Q: The target is the myelin-associated glycoprotein-like protein of Pseudocrenilabrinae, possibly one domain of it: MSFVTVQSVNIMTGIMLLSLLFIPKPSTACPEYSDLFITAPTEMEALSGSCLQIPCSFSAAGPVKFDIRRAVFGVWIKNHSNVNKFPNNEISNSSGTVNIYPMKITGNLKEKNCTTLFSNLTTTYTNTYYFRIMNWPFRATAACDPLKIKIK

The starting nanobody is: EVQLQASGGGFVQPGGSLRLSCAASGSGFSDYSIGWFRQAPGKEREFVSAIDSEDRDGSYYADSVKGRFTISRDNSKNTVYLQMNSLRAEDTATYYCAPLGSDRYPYSPKYWGQGTQVTVSS

Backbone model:
């Protein structure tokens, strides 16, 4: 009786997960390949004048491996994920060469932790954001994992 | 869009040398970092070497080929080269070239082309 009840709950949960997987939704499927995925809230809200901590972890895939023996940099991108086409959408990086938005990665990237503190919020920061790893020769943007942030 | 074609494979004895070419057609070749990959029958495709688009990060080699293989590029000819020296039987594979680090060109078979066969045998 309890096993049947557990199966029924698992079946219902599995049906929801299978439906998401069969209908390529942003969190678990992409139209093509992605070499980087993040686990973070999909939507967040915050008040102007405050700070927002974004919990974040990532996983890497593909034939070029992520390797902690090499330099690792994190990059935040606004609006559109393709930085090659829209290079001005890079708004912060952990190397310190770009600091347009006050997004500081506080997690240890070598532990695959991309937790970020977004400070001094203003309503102009309301946007969709994407995360990117630079770990030459591994480079990838988590284009299937947008983070929407609304500042009120 | 860039399109890449690998060539220059062949038969060679152990200890021999080959030079592979990755020729690009289309626009924007100098903007792409290029990688070499190889796949032996029954094995997964593995990374071999990479060269950065603007010589900022330079060249990178997998441990299995470091010191034996040299990657270079000539943007005036839209070509990347892989000089393979001191070849061993375990280097036998189909070699592919592909653009790296691009969300436009993920690691998908349609972007890798046909490859070129390298066979190292006595």
């Amino acid at each position: 009786m309890s096993f049947v009840t557990v199966q029924s709950v698992n079946i219902m949960t599995g049906i929801m997960l299978l439906s998401l997987l069969f209908i390529p939704k942003p969190s678990t499927a992409c139209p093509e390949y992605s070499d980087l995925f993040i686990t973070a809230p999909t939507e967040m809200e915050a008040l102007s004048g405050s700070c927002l901590q974004i919990p974040c972890s990532f996983s890497a895939a593909g034939p070029v491996k992520f390797d902690i023996r090499r330099a690792v940099f994190g990059v935040w991108i606004k609006n559109h994920s393709n930085v090659n086409k829209f290079p001005n959408n890079e708004i912060s990086n952990s190397s310190g060469t770009v600091n347009i938005y006050p997004m500081k990665i506080t997690g240890n990237l070598k532990e695959k932790n991309c937790t970020t503190l977004f400070s001094n919020l203003t309503t102009t920061y309301t946007n969709t954001y994407y995360f990117r790893i630079m770990n030459w020769p591994f480079r990838a943007t988590a284009a299937c994992d947008p983070l929407k942030i609304k500042i009120k | 869009e860039v399109q890449l074609q690998a060539s220059g494979g062949g038969f060679v004895q152990p200890g021999g040398s080959l030079r592979l070419s990755c020729a690009a057609s289309g626009s924007g070749f100098s903007d792409y970092s290029i990688g070499w990959f190889r796949q032996a029958p029954g094995k997964e495709r593995e990374f071999v070497s990479a060269i950065d688009s603007e010589d900022r990060d330079g060249s990178y080699y997998a441990d299995s080929v470091k010191g034996r293989f040299t990657i270079s590029r000539d943007n005036s000819k839209n070509t990347v080269y892989l000089q393979m020296n001191s070849l061993r039987a375990e280097d036998t594979a189909t070699y592919y070239c592909a653009p790296l680090g691009s969300d436009r060109y993920p690691y998908s078979p349609k972007y890798w082309g046909q490859g070129t066969q390298v066979t190292v045998s006595s």

A: All structures and binding effects here are computed, not measured.

Q: With residues numbered sequentially along each chain, what does Asp57→Glu in the binder's CDR2 do?

A: The modelled interface improves, and this variant becomes the current lead. Asp57 lies against the target's Trp136 and forms a salt bridge with its Arg139. The longer glutamate keeps only the tryptophan contact, and binder Asp103 stops packing against target Thr141, so the contacts do not explain the gain.

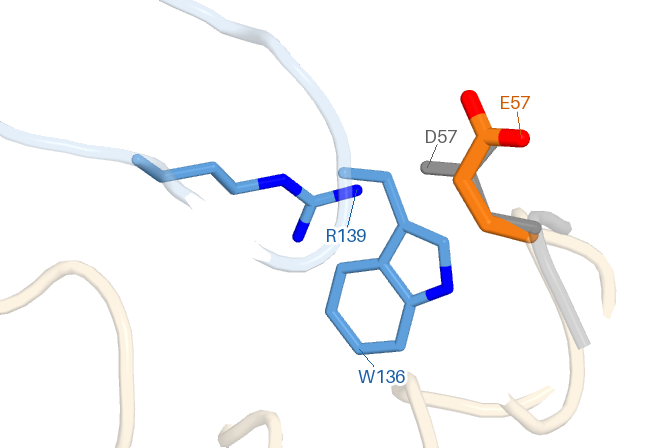
Asp57→Glu overlaid near Trp136 and Arg139, with the old side chain gray, the new one orange and target residues blue. The close-ups each come from a single predicted structure, whose polar contacts are dashed; the text follows the consensus of the predictions, so the two can differ.

Q: What about Ile51→His/Gly58→Arg/Tyr107→Val, across CDR2 and CDR3?

A: The predicted loss is large. Position 51 only grazes target Trp136 either way. Arg58 reaches that ring but brings positive charge near target Arg139, while Val107 trades the target's Tyr33 and Asp35 for Pro63. Binder Glu54 gains a salt bridge to Arg139, but Tyr60 loses its hydrogen bond to target Arg70. Repulsion and lost contacts may both contribute.

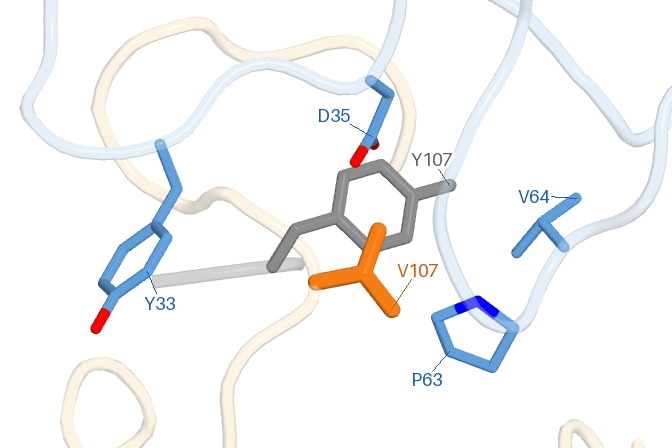
Tyr107→Val with target Tyr33, Asp35, Pro63 and Val64.

Q: How does Leu100→Ile in CDR3 fare?

A: It is predicted to be neutral and is not kept. Both isomers rest against target Trp136, suggesting that either hydrophobic shape serves. Binder Pro106 also picks up contact with target Tyr33.

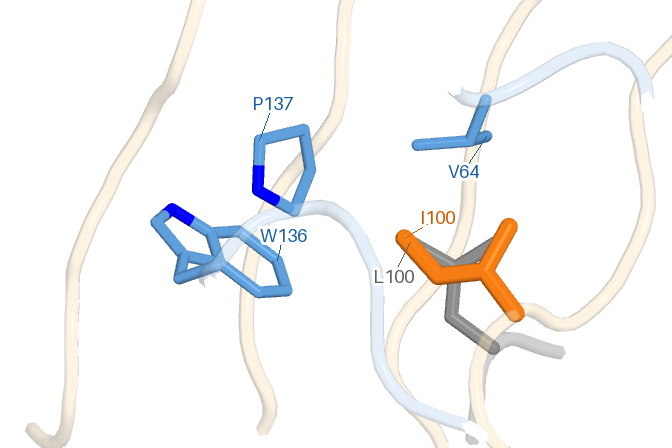
Leu100→Ile with target Val64, Trp136 and Pro137.

Q: And Asp52→Lys/Gly101→Glu/Asp103→Ser/Ser108→Met, in CDR2 and CDR3?

A: The modelled interface deteriorates sharply, and no reliable pose emerges. In the current lead, Asp52 lies against target Trp136 and pairs with Arg139, Ser108 meets target Tyr33, and the other two positions make only glancing contact. Reversing the charge beside Arg139 is a plausible cause, but this trial does not isolate it.

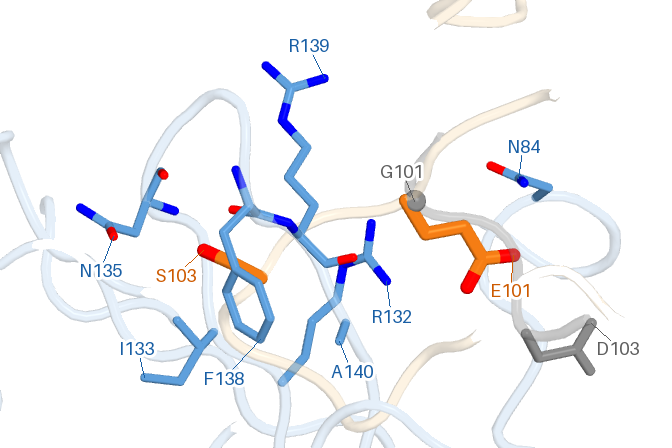
Asp103→Ser/Gly101→Glu overlaid near target Asn84, Arg132 and Arg139.

Q: What does Asp52→Phe do alone?

A: It is predicted to be strongly deleterious, leaving the binder's placement uncertain. Phenylalanine might seem a good neighbour for target Trp136, but it is bulky and cannot form a salt bridge with Arg139. Aspartate's charge, small size or both probably matter.

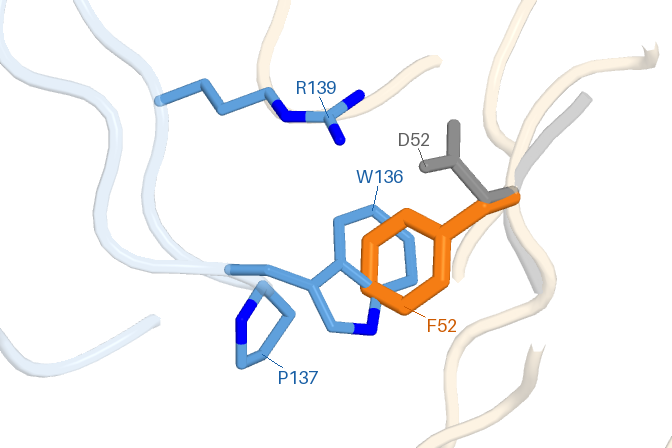
Asp52→Phe overlaid near target Trp136, Pro137 and Arg139.

Q: What comes of Arg56→Tyr/Gly58→Glu/Ser59→Thr, all in CDR2?

A: A large predicted loss. Tyr56 removes a positive charge near target Arg139 but finds no stable partner. Glu58 packs against and hydrogen-bonds to target Trp136, which position 59 still only brushes. Meanwhile, binder Glu57 leaves Trp136 and Tyr60 loses its hold on target Arg70, which may outweigh the new bond.

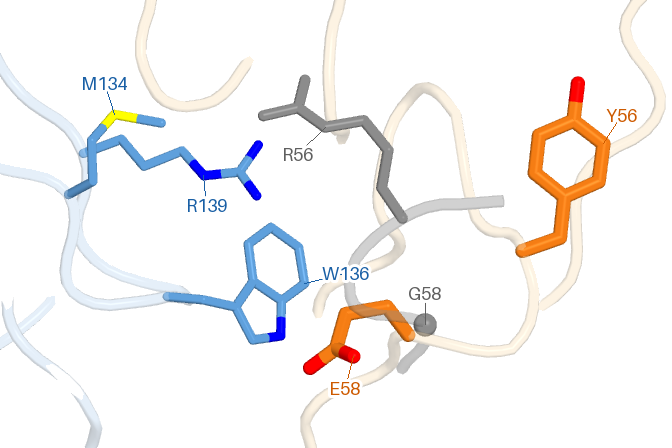
Gly58→Glu/Arg56→Tyr with target Met134, Trp136 and Arg139.

Q: How about Tyr32→Ser/Asp52→Phe/Arg56→Ser/Tyr107→Ile, spanning all three CDRs?

A: The modelled interface deteriorates greatly, with no dependable pose. Binder Tyr32 has no stable contact to lose, whereas Tyr107 normally lies against target Tyr33 and Asp35. Asp52→Phe, already damaging alone, could account for the result.

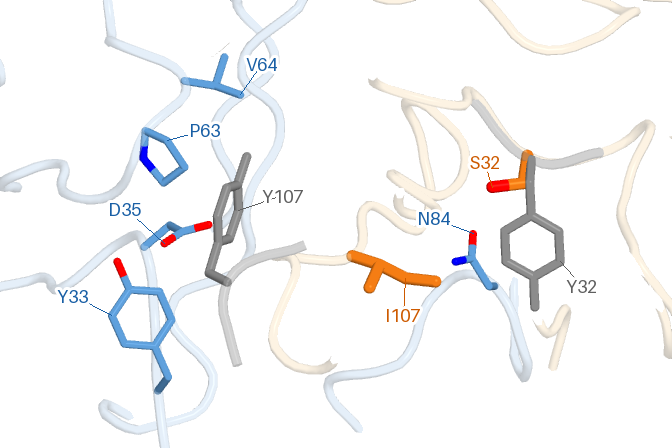
Tyr107→Ile/Tyr32→Ser overlaid near target Tyr33, Asp35 and Asn84.

Q: And Ser33→Ala/Asp52→Trp/Asp103→Trp, one in each CDR?

A: This set is predicted to be strongly deleterious, and its contacts cannot be assigned reliably. It removes two polar partners of target Arg139, the Ser33 hydroxyl and the Asp52 carboxylate, while adding two large rings. Their separate effects are unresolved.

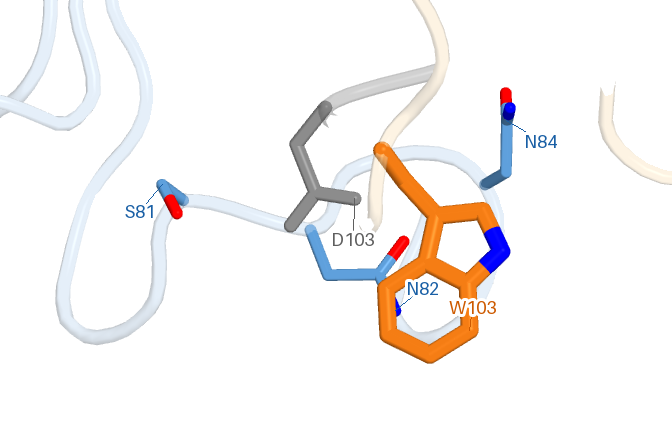
Asp103→Trp with target Ser81, Asn82 and Asn84.

Q: What happens with Ser33→Phe/Asp52→Glu/Gly58→Leu, in CDR1 and CDR2?

A: The predicted loss is large, with no trustworthy placement. Glutamate preserves the charge that pairs with target Arg139, but all three positions lie near target Trp136 and all grow. Crowding is a reasonable guess, though glutamate cannot be judged separately.

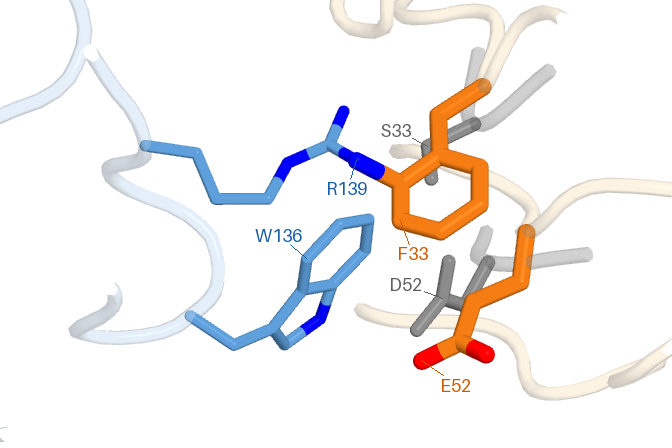
Ser33→Phe/Asp52→Glu with target Trp136 and Arg139.

Q: What of Asp52→Trp/Gly101→Trp/Ser108→Phe, in CDR2 and CDR3?

A: The modelled interface deteriorates severely, leaving the pose unresolved. Aromatic rings replace small residues near target Trp136, Arg132 and Tyr33. Losing the Asp52 salt bridge may be enough, and the added bulk may compound it.

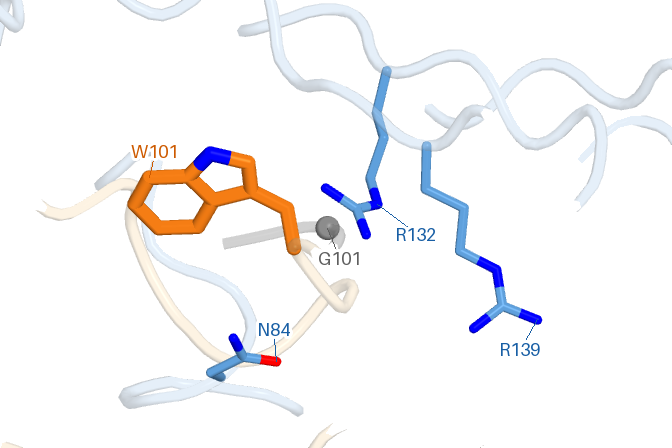
Gly101→Trp overlaid near target Asn84, Arg132 and Arg139.

Q: How does Ser33→Ala/Ser102→Val/Tyr105→Ser/Tyr107→Asn fare, in CDR1 and CDR3?

A: It brings a predicted gain, and all four replacements join Glu57 in the current lead. Ala33 stays against target Trp136 without serine's hydrogen bond to Arg139, and position 102 still just skims target Asn84. Ser105 meets target Tyr33, where Tyr105 has no stable contact, while Asn107 largely gives up packing against Tyr33 and Asp35. Binder Asp103 gains a hydrogen bond to target Ser81. Shedding two rings may let CDR3 settle better, but no single replacement can be credited.

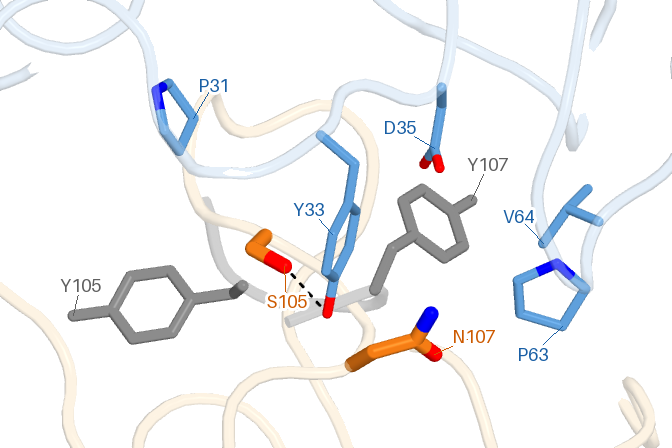
Tyr107→Asn/Tyr105→Ser with target Tyr33, Asp35 and Pro63.

Q: What does Gly58→Pro in CDR2 do?

A: The modelled interface holds about level, so glycine stays. Pro58 turns a faint contact with target Trp136 into a backbone hydrogen bond, and binder Arg56 no longer sits near target Arg139. However, binder Tyr60 loses packing against target Arg70 and Trp136, so the effects may cancel.

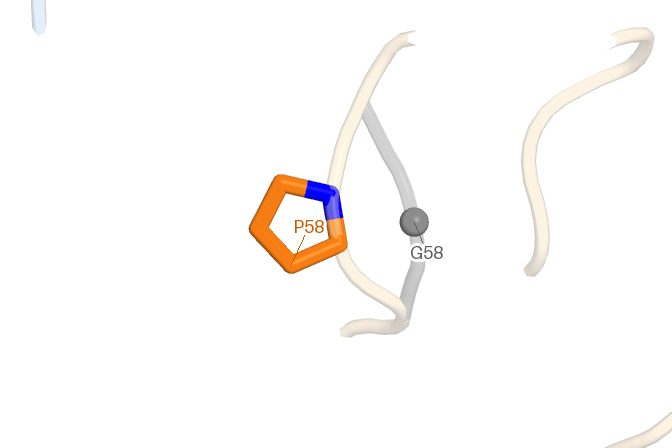
Gly58→Pro, with no target residue close enough to draw.

Q: And Ala50→Gln/Gly101→Arg/Ser105→Arg, in CDR2 and CDR3?

A: A large predicted loss follows, without a credible pose. In the current lead, Ala50 touches target Trp136, Gly101 makes a backbone hydrogen bond to target Arg132, and Ser105 meets target Tyr33. Glutamine may crowd the tryptophan, and Arg101 may repel Arg132.

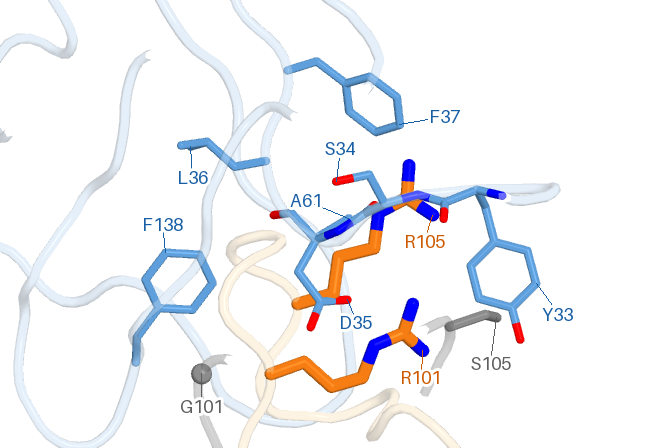
Gly101→Arg/Ser105→Arg overlaid near target Tyr33, Asp35 and Phe138.

Q: What about Leu100→Ile/Ser105→Lys/Pro106→Arg, all in CDR3?

A: The combination is predicted to be beneficial and becomes the current lead. Where Pro106 simply rests against target Asp35, arginine adds a salt bridge to it, packs against target Tyr33 and hydrogen-bonds to that residue's backbone. Lys105 keeps the Tyr33 contact, and position 100 moves from target Trp136 to Arg139. Positive charge plausibly suits this acidic target loop, although Arg106 is not tested alone.

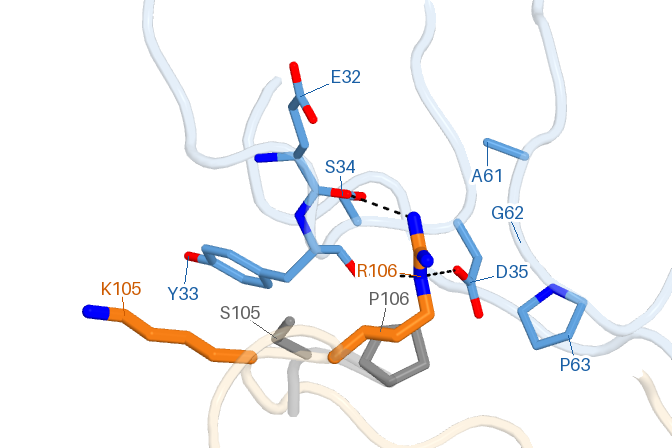
Pro106→Arg/Ser105→Lys with target Glu32, Tyr33 and Asp35.

Q: How does Arg104→Ile in CDR3 compare?

A: There is essentially no predicted change, and arginine stays. Arg104 only grazes target Tyr33 and isoleucine finds no lasting contact, so this side chain seems to contribute little.

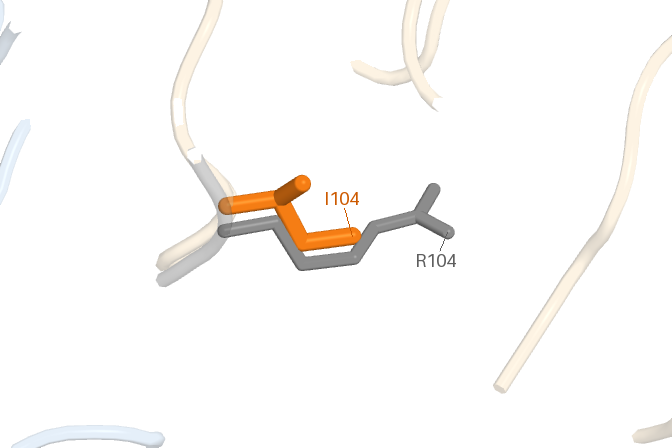
Arg104→Ile, with no target residue near enough to show.

Q: What follows from Ala50→Val/Gly101→Lys/Asp103→His/Arg106→Val, in CDR2 and CDR3?

A: The modelled interface deteriorates sharply, and the pose shifts. Val50 reaches target Pro137 as well as Trp136, but Lys101 loses the bond to target Arg132, His103 loses the one to Ser81, and Val106 lets go of Tyr33 and Asp35. Binder Tyr60 also loses its bond to target Arg70. Extra packing apparently cannot make up for these polar interactions.

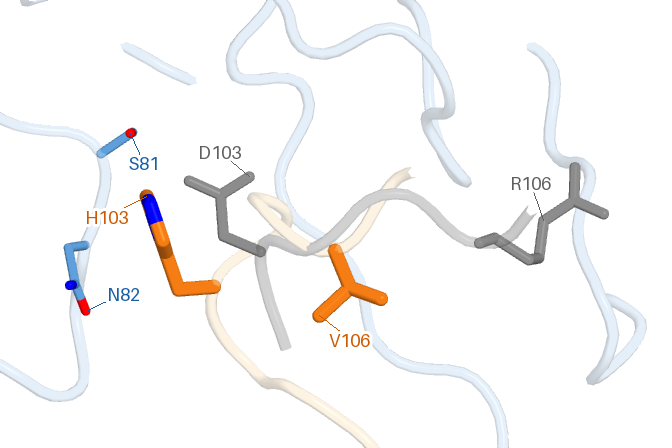
Arg106→Val/Asp103→His overlaid near target Ser81 and Asn82.

Q: And Asp52→Leu alone, in CDR2?

A: It is predicted to be strongly deleterious, with no reliable pose. Leucine branches like aspartate but has no charge, which suggests that the salt bridge to target Arg139 matters beyond simply filling the space beside Trp136.

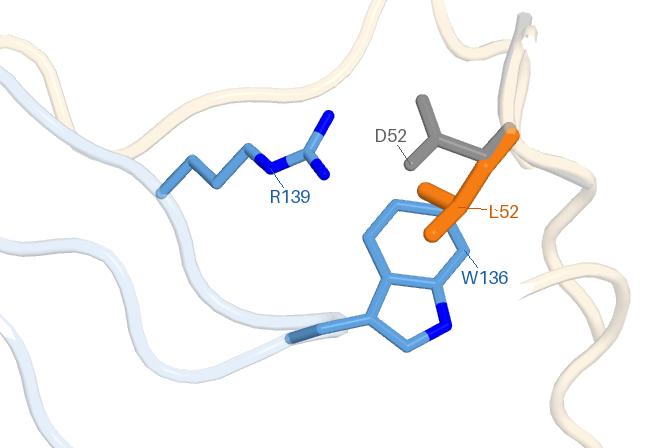
Asp52→Leu overlaid near target Trp136 and Arg139.

Q: What does Ile100→Met/Lys105→Val/Arg106→Trp do in CDR3?

A: It gives a predicted loss. Met100 contacts target Pro137 instead of Arg139, while Val105 and Trp106 make no stable contact. The hold on target Tyr33 and Asp35 disappears, consistent with that loop preferring long, positive side chains to hydrophobic ones.

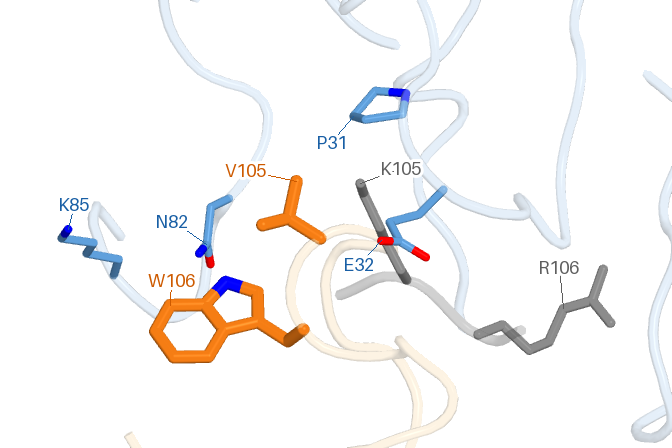
Arg106→Trp/Lys105→Val overlaid near target Pro31, Glu32, Asn82 and Lys85.

Q: Which design comes out best overall?

A: The one carrying Ser33→Ala/Asp57→Glu/Leu100→Ile/Ser102→Val/Tyr105→Lys/Pro106→Arg/Tyr107→Asn. It shows a large predicted gain over the start and a confidently modelled interface. Its sequence is: EVQLQASGGGFVQPGGSLRLSCAASGSGFSDYAIGWFRQAPGKEREFVSAIDSEDREGSYYADSVKGRFTISRDNSKNTVYLQMNSLRAEDTATYYCAPIGVDRKRNSPKYWGQGTQVTVSS

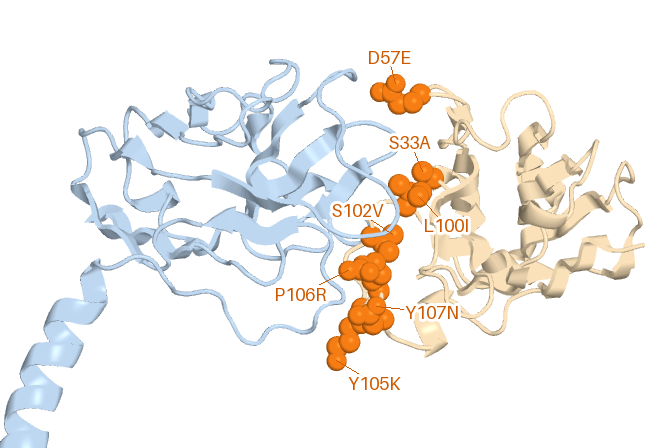
The whole final complex, with the target pale blue, the binder pale orange and side chains that differ from the start as orange spheres.

Q: What does this target want from a binder?

A: The predictions favor a close fit around the target's Trp136 and Arg139. The clearest requirement is binder Asp52, a short acid that touches one and pairs with the other. Small alanines at binder positions 33 and 50 flank the tryptophan, along with Glu57. In the framework, Phe37 and Phe47 cover target Pro63, Val64 and Pro137, and Tyr60 hydrogen-bonds to target Arg70, though none of these aromatics is tested by replacement.

In CDR3, the predictions favor Lys105 and Arg106 against the target loop bearing Tyr33 and Asp35, Gly101 for its backbone bond to target Arg132, and Asp103 for its bond to target Ser81. These preferences rest on combined replacements and are less certain. The predictions argue against replacing Asp52, enlarging positions 50 and 101, making 105 and 106 hydrophobic, or adding CDR2 contacts at the expense of Tyr60's hydrogen bond.